# An antibody Fv against a Spirosoma viral A-type inclusion protein

Target, a viral A-type inclusion protein from Spirosoma (possibly one domain of it): MRTILLLGLVPSLIACSGKSDADKPLLDEAARYHTEATAVQEQLEPLIDQIDSVRTLLVKKTSPAAKRTTQSLDSLKTAFEEWEENLVEVPGMKHEHHEHGTGEHHHHHANNNDTKDLPAIQMRDLQREFLTNIKQISVQTRQALDRAKNVQ

Starting Fv: VH: QVQLVQSGAEVKKPGASVKVSCKASGYDFDFSALNWVRQATGQGLEWMGGMDLLFGKIGYAQKFQGRVTMTTNTAISTAYMELSSLRSEDTAVYYCVRKLTYADLPSSSSGLDPWGQGTLVTVSS VL: QSVLTQPPSASGTPGQRVTISCSGSSSNKVPSGVSWYQQLPGTAPKLLIYSNDERLSGVPDRFSGSKSGTSASLAIGGLQSEDEADYYCAARYISSSVLWVFGGGTRLTVL

Structure prediction before any mutation:
Amino acid sequence: MRTILLLGLVPSLIACSGKSDADKPLLDEAARYHTEATAVQEQLEPLIDQIDSVRTLLVKKTSPAAKRTTQSLDSLKTAFEEWEENLVEVPGMKHEHHEHGTGEHHHHHANNNDTKDLPAIQMRDLQREFLTNIKQISVQTRQALDRAKNVQ
Amino acid sequence: QVQLVQSGAEVKKPGASVKVSCKASGYDFDFSALNWVRQATGQGLEWMGGMDLLFGKIGYAQKFQGRVTMTTNTAISTAYMELSSLRSEDTAVYYCVRKLTYADLPSSSSGLDPWGQGTLVTVSS
Amino acid sequence: QSVLTQPPSASGTPGQRVTISCSGSSSNKVPSGVSWYQQLPGTAPKLLIYSNDERLSGVPDRFSGSKSGTSASLAIGGLQSEDEADYYCAARYISSSVLWVFGGGTRLTVL
Repeated sequence: MRTILLLGLVPSLIACSGKSDADKPLLDEAARYHTEATAVQEQLEPLIDQIDSVRTLLVKKTSPAAKRTTQSLDSLKTAFEEWEENLVEVPGMKHEHHEHGTGEHHHHHANNNDTKDLPAIQMRDLQREFLTNIKQISVQTRQALDRAKNVQ
Repeated sequence: QVQLVQSGAEVKKPGASVKVSCKASGYDFDFSALNWVRQATGQGLEWMGGMDLLFGKIGYAQKFQGRVTMTTNTAISTAYMELSSLRSEDTAVYYCVRKLTYADLPSSSSGLDPWGQGTLVTVSS
Repeated sequence: QSVLTQPPSASGTPGQRVTISCSGSSSNKVPSGVSWYQQLPGTAPKLLIYSNDERLSGVPDRFSGSKSGTSASLAIGGLQSEDEADYYCAARYISSSVLWVFGGGTRLTVL
């Protein structure tokens, strides 16, 4: 069905002549990165919430592995909090994605006034970095919690 | 408590390389960010590059791109900065410095503390 | 090569309030929070202010920071002779987790 109408959609590709048309693909990509990042954040939140209780048990142990695991969990909770505080909204699309994907509207923002006029390519790159970073925090947090189950 | 201890002063000839070490203690090196800053006599601070070990990222100042390499040995909590093709204008004190984390100071997103004691590198013919 | 501009010098007399500015470039990168460093002769820099206006523990209350837009300021109230030093601002670029920039520095003289 859609392939038969490809000729009908070519006019929209031909009509892309303004600077706002060049920005739209970049802002759409930024919005996709942002949505994926906040989805990872939501999946990670309950794991981060476990850290305080897990750490309380680990600090009673004397092994070097327990000490290293405690340090890792503390660092990962801190990295998650810093990530949330620095999270930046995508102009023009941020509420649509937040309302649709998460139901959670209020994450920390480092400085919305400083990021409001970012060029589209910088916004895309920033949102990609947020996604990469929250994925790394997620991987490391899961690994640290798994280690915590087995330390003496 | 938190400390960065650097290797001793070095004297090098032009064209040589230098590798400065920075040993960390008192905090979680493996998930930290560390930076290198140099200062020639009577001059300002010049950021050379940094590493974020949690995210596995390295960034170099454009001026040093291609001459600087920053590495770590996490088993001994040590960072290294190697600068190649040395010139006389590379004579400076080289500092390592840690990025603050929210574990140290809540809401700290933009601070460098502590600083290493500095390593004087003298490049003379 | 710095994108943070500081006056090269500042001066004041004991008891005065002195302000040192740090102006960001309106380039394609936005600095995050600003930090301020004191450097006494022959020593490593020492962090005074982080996250624009937060004092590091042990820093006297007479040191304060502020930021408005791309411009930041360090204020030193009740100026003392031991405040004579070089002062630097620094920031991390918000678009990168690893890129930092320093201001050119301000030499403060206490007259």

The site is mostly helical, with acidic side chains (D74, E82, E129), polar ones (Q71, S72, Q136) and hydrophobic ones (L76, I137). Binder residues carry a VH or VL prefix, and all others are the target's. Numbering is sequential along each chain, with no antibody scheme. All structures and effects on binding here come from computation, not from laboratory tests.

Each variant is made from, and compared with, the best design so far, called the incumbent.

## The heavy-chain loops and CDR-L3

What does VH D28E + VH F55W + VH S107F + VL S97G do? Predicted binding is far weaker, and the starting design stays. Beforehand, VH D28 hydrogen-bonds to S75, VH F55 lies against N133, Q136 and I137, VH S107 grazes E85, and VL S97 hydrogen-bonds to E129. The variant cannot be placed reliably. Larger side chains may crowd the interface, but no single mutation can be blamed.

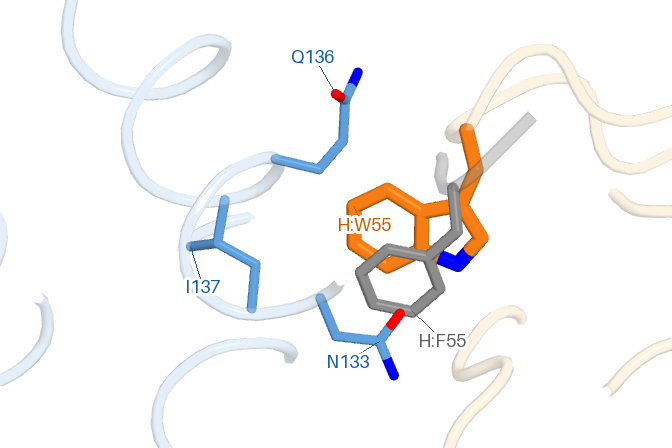
VH F55W beside N133, Q136 and I137, with the old side chain gray, the new one orange and target residues blue. Dashes in these pictures mark polar contacts in a single prediction; the text follows the consensus of the predictions, so the two can differ.

How does VH L54F + VL R92N + VL I94L + VL S95T fare? It is predicted to impair binding severely and is dropped. In the incumbent, the backbone of VH L54 hydrogen-bonds to Q136, while the CDR-L3 residues make glancing contacts, including VL R92 with N86 and VL I94 with L126. Again no dependable arrangement emerges, so the cause stays open.

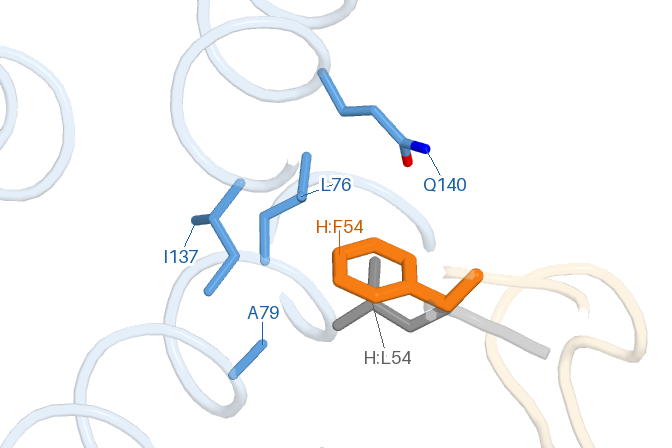
VH L54F with L76, A79, I137 and Q140.

What about VL S95D alone? Predicted binding is essentially unchanged, so the incumbent stays. The serine brushes L126 and E129, whereas the aspartate brushes R128 with the Fv docked differently. An acid suits arginine better than glutamate, but this faint contact brings no evident gain.

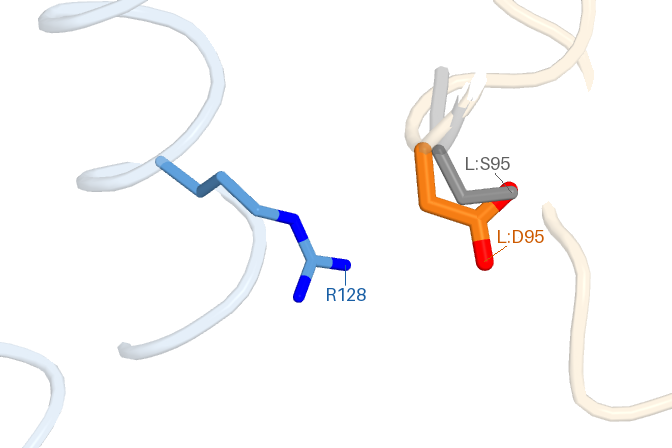
VL S95D near R128, with the old binder laid onto the new pose.

## CDR-H1 and its partners

What follows from VH F31L + VH F55T? The modelled interaction gets much weaker, and the variant is set aside. VH F31 rests on S72, S75, L76 and Q140, but the leucine meets Q143 instead. The threonine keeps no consistent contact where VH F55 covered N133, Q136 and I137. As the Fv moves, VL I94 settles against L126 and VH D28 loses its bond to S75. Removing both broad rings plausibly costs packing, though their shares cannot be separated.

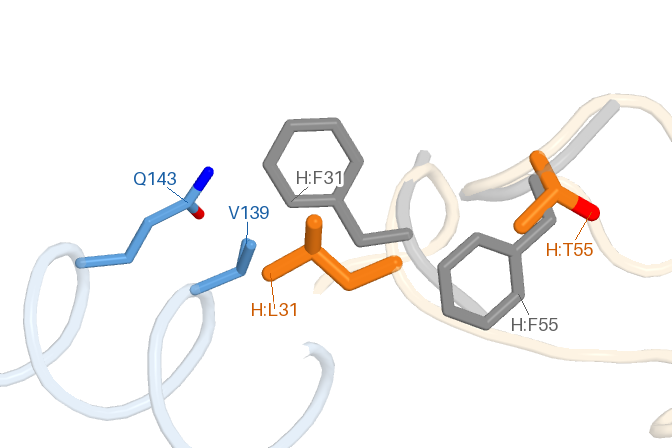
VH F31L + VH F55T with V139 and Q143, the old binder laid onto the new pose.

And VH F31S + VH A103S? The predicted effect is neutral, and neither mutation is kept. VH S31 trades the ring's packing for a backbone hydrogen bond to S75. VH S103 bonds to and rests against D74, where the alanine engaged T78. With the Fv repositioned, VH D28 gains R68 and VH L54 gains S75, while VH F55 loses N133. New contacts may offset lost ones, so the ring at VH 31 seems dispensable in this pairing.

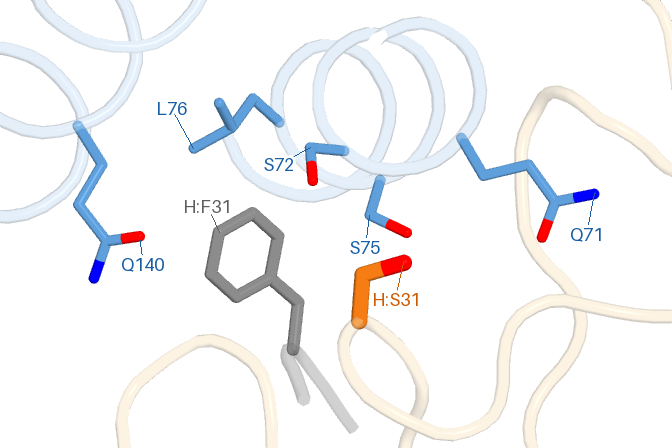
VH F31S with Q71, S72, S75, L76 and Q140.

Does VH D28S + VL S97D change anything? Predicted binding stays about level, and the incumbent stands. In a different docking arrangement, VH S28 hydrogen-bonds to Q143 instead of the aspartate's partner S75. VL D97 gives up the serine's bonds to E129, as might be expected of an acid facing an acid. The rearrangement makes either position hard to judge.

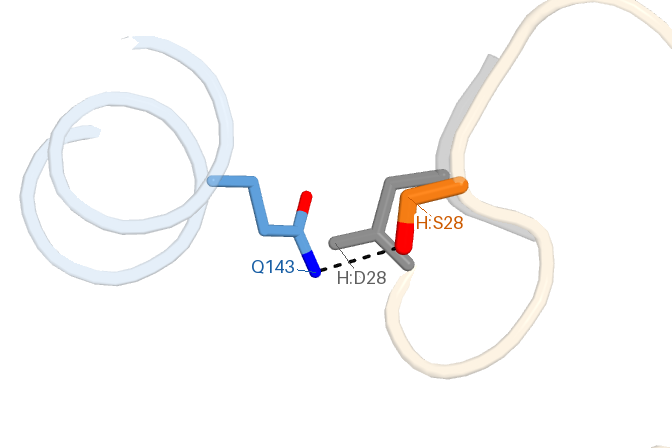
VH D28S near Q143, with the old binder laid onto the new pose.

## Around the acidic patch

What comes of VH T101I + VH S107R + VH S110N + VL K29P? This set is predicted to boost binding, and it becomes the incumbent. VH I101 brushes S75 as well as the threonine's neighbor T78. VH R107 reaches beyond E85 to graze E81, H105 and H106. VH N110 gains a light touch on E82, and VL P29 gives up one on Q122.

The Fv also moves: VH G26 bonds to Q71 through its backbone, VH D28 switches its hydrogen bond from S75 to S72, and VH Y102 leaves E81. Arginine plausibly suits the nearby glutamates, but the mutated residues make only faint contacts, and the credit belongs to the set.

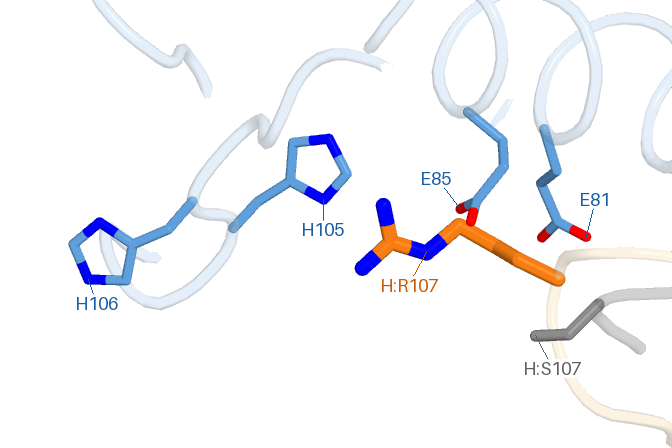
VH S107R with E81, E85, H105 and H106, the old binder laid onto the new pose.

What does VH S109D do in this background? The predicted effect is strongly negative, so the serine stays. It lies lightly against T78 and E82, while the aspartate ends up near E82 and N86 in a displaced complex. Repulsion from E82 is a likely reason, since even a loosely touching residue feels nearby charge.

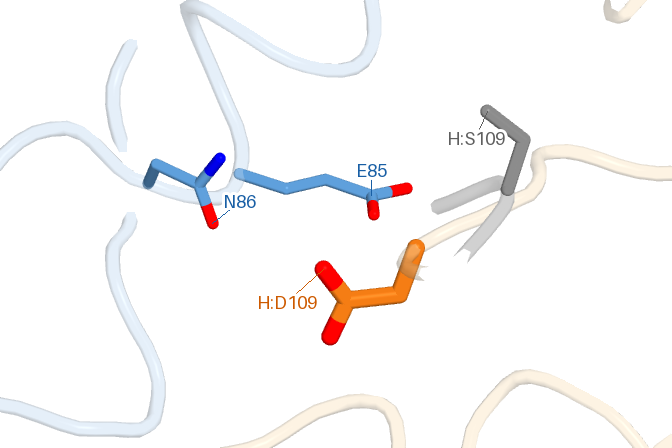
VH S109D with E85 and N86, the old binder laid onto the new pose.

How about VH Y27F + VH F31Y + VH F55Y + VH K99G? Predicted binding is much weaker, and the set is discarded. It removes a hydroxyl from VH Y27 near Q71, adds hydroxyls to the rings against L76 and I137, and deletes the VH K99 salt bridge to E82. The variant has no trustworthy placement. Both the lost charge and the more polar rings could contribute.

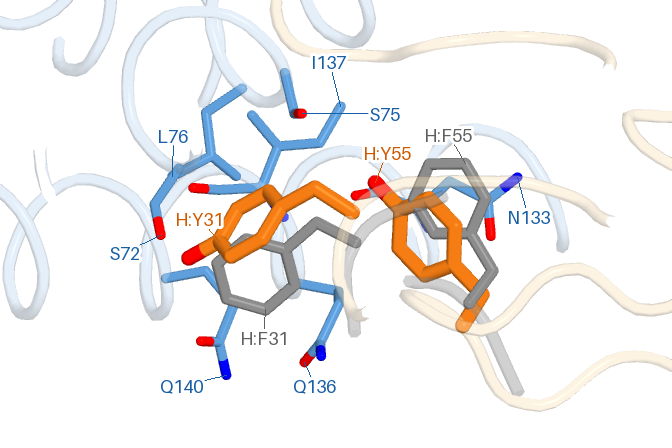
VH F55Y + VH F31Y with S72, L76, N133, Q136, I137 and Q140, the variant laid onto the earlier design's pose.

Where does VH S109A lead? The modelled interaction is about as strong as before, and the serine is retained. Alanine still grazes T78 but no longer E82, and as the Fv moves, the backbone of VH A103 bonds to K77. The hydroxyl appears unnecessary, which supports reading the aspartate's penalty as one of added charge or bulk.

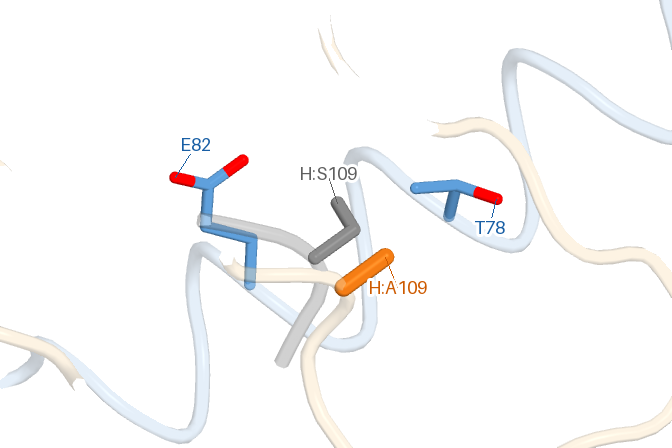
VH S109A with T78 and E82.

## CDR-H1 and the tip of CDR-H3

What happens with VH F31E alone? It is predicted to diminish binding sharply and is not adopted. Glutamate touches and hydrogen-bonds to S72 but gives up the ring's contacts with L76 and Q140. The Fv slides, bringing VH F55 onto L76 and A79 while breaking the bonds from VH G26 to Q71 and VH D28 to S72. Serine was tolerated here in an earlier pairing, so the trouble may be a charge beside hydrophobic L76 more than the missing ring.

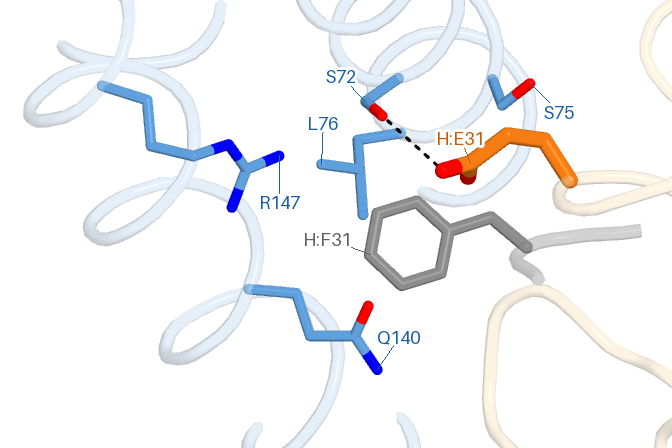
VH F31E with S72, S75, L76, Q140 and R147.

What does VH A103P + VL P31I bring? Predicted binding is stronger, and both mutations enter the incumbent. The alanine by now rests on D74. Proline keeps that contact, adds K77 and bonds to it through the backbone, while a change in seating brings VH I101 against D74. VL 31 has no lasting target contact before or after. The proline may hold the loop in a useful shape, but an indirect contribution from VL I31 cannot be excluded.

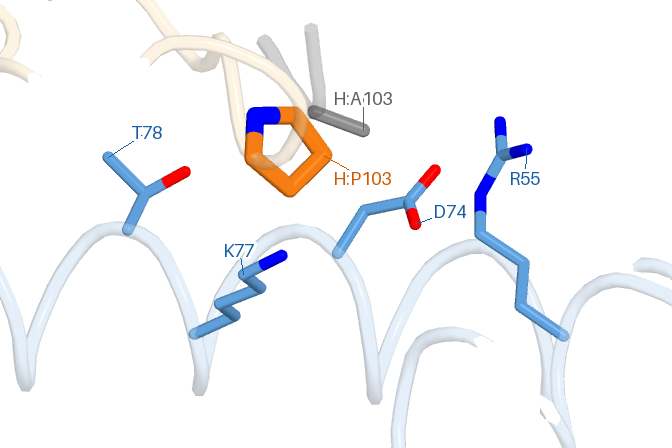
VH A103P with R55, D74, K77 and T78.

And VH L105G? The predicted effect is positive, so the glycine is carried forward. Leucine only skims E81, and glycine makes no regular contact, so the contacts do not explain the gain. Perhaps the loop turns more easily, or benefits from shedding an exposed hydrophobic side chain.

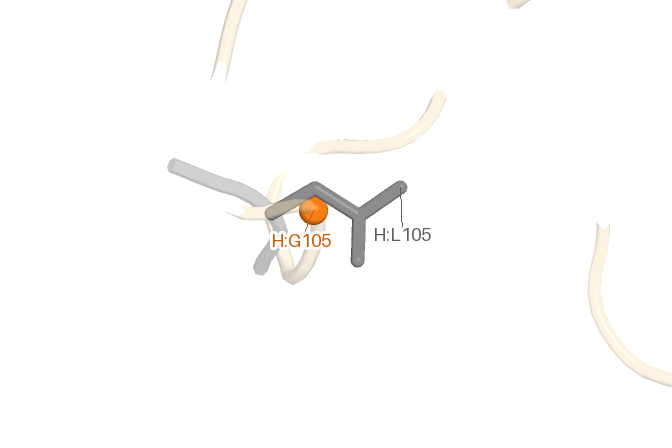
VH L105G, with no target residue close enough to be drawn.

What is the effect of VH Y27S + VH P103L? The modelled interaction gets weaker, and the incumbent holds. VH S27 hydrogen-bonds to Q71, which the tyrosine only brushed, but the bonds from VH G26 to Q71 and VH D28 to S72 disappear. VH L103 keeps D74 alone, whereas the proline now spans R55, D74 and K77. Both loops lose contacts, so either mutation could be responsible.

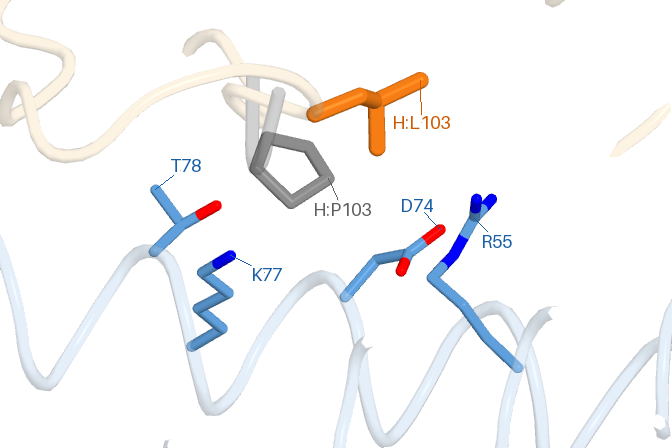
VH P103L with R55, D74, K77 and T78.

How does VH P103S + VH D104E compare? The pair is predicted to impair binding and is left out. With the Fv displaced, the serine merely grazes R55 and D74 and loses K77. VH E104 preserves the aspartate's salt bridge to R55 and is no longer close to the like-charged D52. That looks helpful, so losing the proline is the likelier cost, though neither mutation is tested alone.

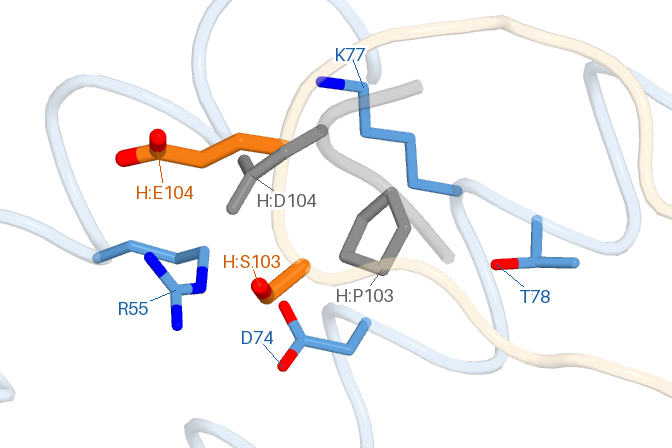
VH P103S + VH D104E with R55, D74, K77 and T78.

## The whole interface

The best design overall carries VH T101I + VH A103P + VH L105G + VH S107R + VH S110N + VL K29P + VL P31I. Its predicted binding is far stronger than the starting design's, and its interface is modelled with confidence.

Final Fv: VH: QVQLVQSGAEVKKPGASVKVSCKASGYDFDFSALNWVRQATGQGLEWMGGMDLLFGKIGYAQKFQGRVTMTTNTAISTAYMELSSLRSEDTAVYYCVRKLIYPDGPRSSNGLDPWGQGTLVTVSS VL: QSVLTQPPSASGTPGQRVTISCSGSSSNPVISGVSWYQQLPGTAPKLLIYSNDERLSGVPDRFSGSKSGTSASLAIGGLQSEDEADYYCAARYISSSVLWVFGGGTRLTVL

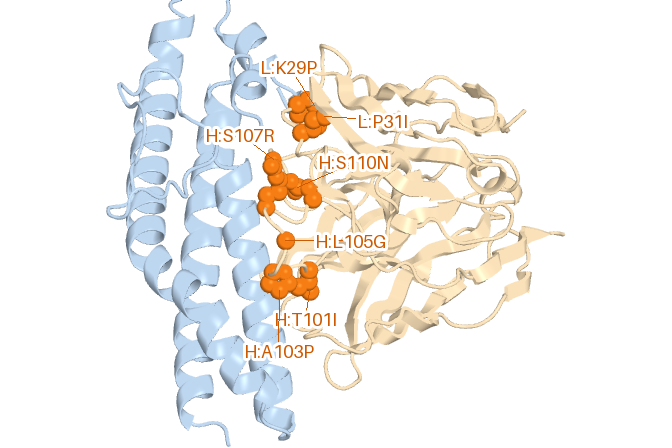
The whole final complex, target pale blue and binder pale orange, with side chains that differ from the start as orange spheres.

The predictions favor hydrophobic cover over L76 and I137, supplied by VH F31, VH L54 and VH F55, alongside hydrogen bonds from VH G26 to Q71 and VH D28 to S72. They favor complementary charges: VH K99 and VL R92 facing E82, VH K57 facing E129, and an acid at VH 104 facing R55. VL V30 against D114 and T115, and VL I94 against N86 and F130, extend the footprint. Most of these roles are read from the modelled structure, without a mutation that isolates them.

In CDR-H3, the preferred design has isoleucine at VH 101 against D74 and S75, proline at VH 103 against R55, D74 and K77, and glycine at VH 105, with VH Y102 and VH S108 making backbone bonds to T78 and E85. Of the gains, only the glycine's is shown alone. The predictions favor a small, neutral residue at VH 109, and argue most clearly against an acid there or at VH 31. They also suggest caution about replacing VH F55 or VH P103, since every combination that does so is predicted to bind more weakly.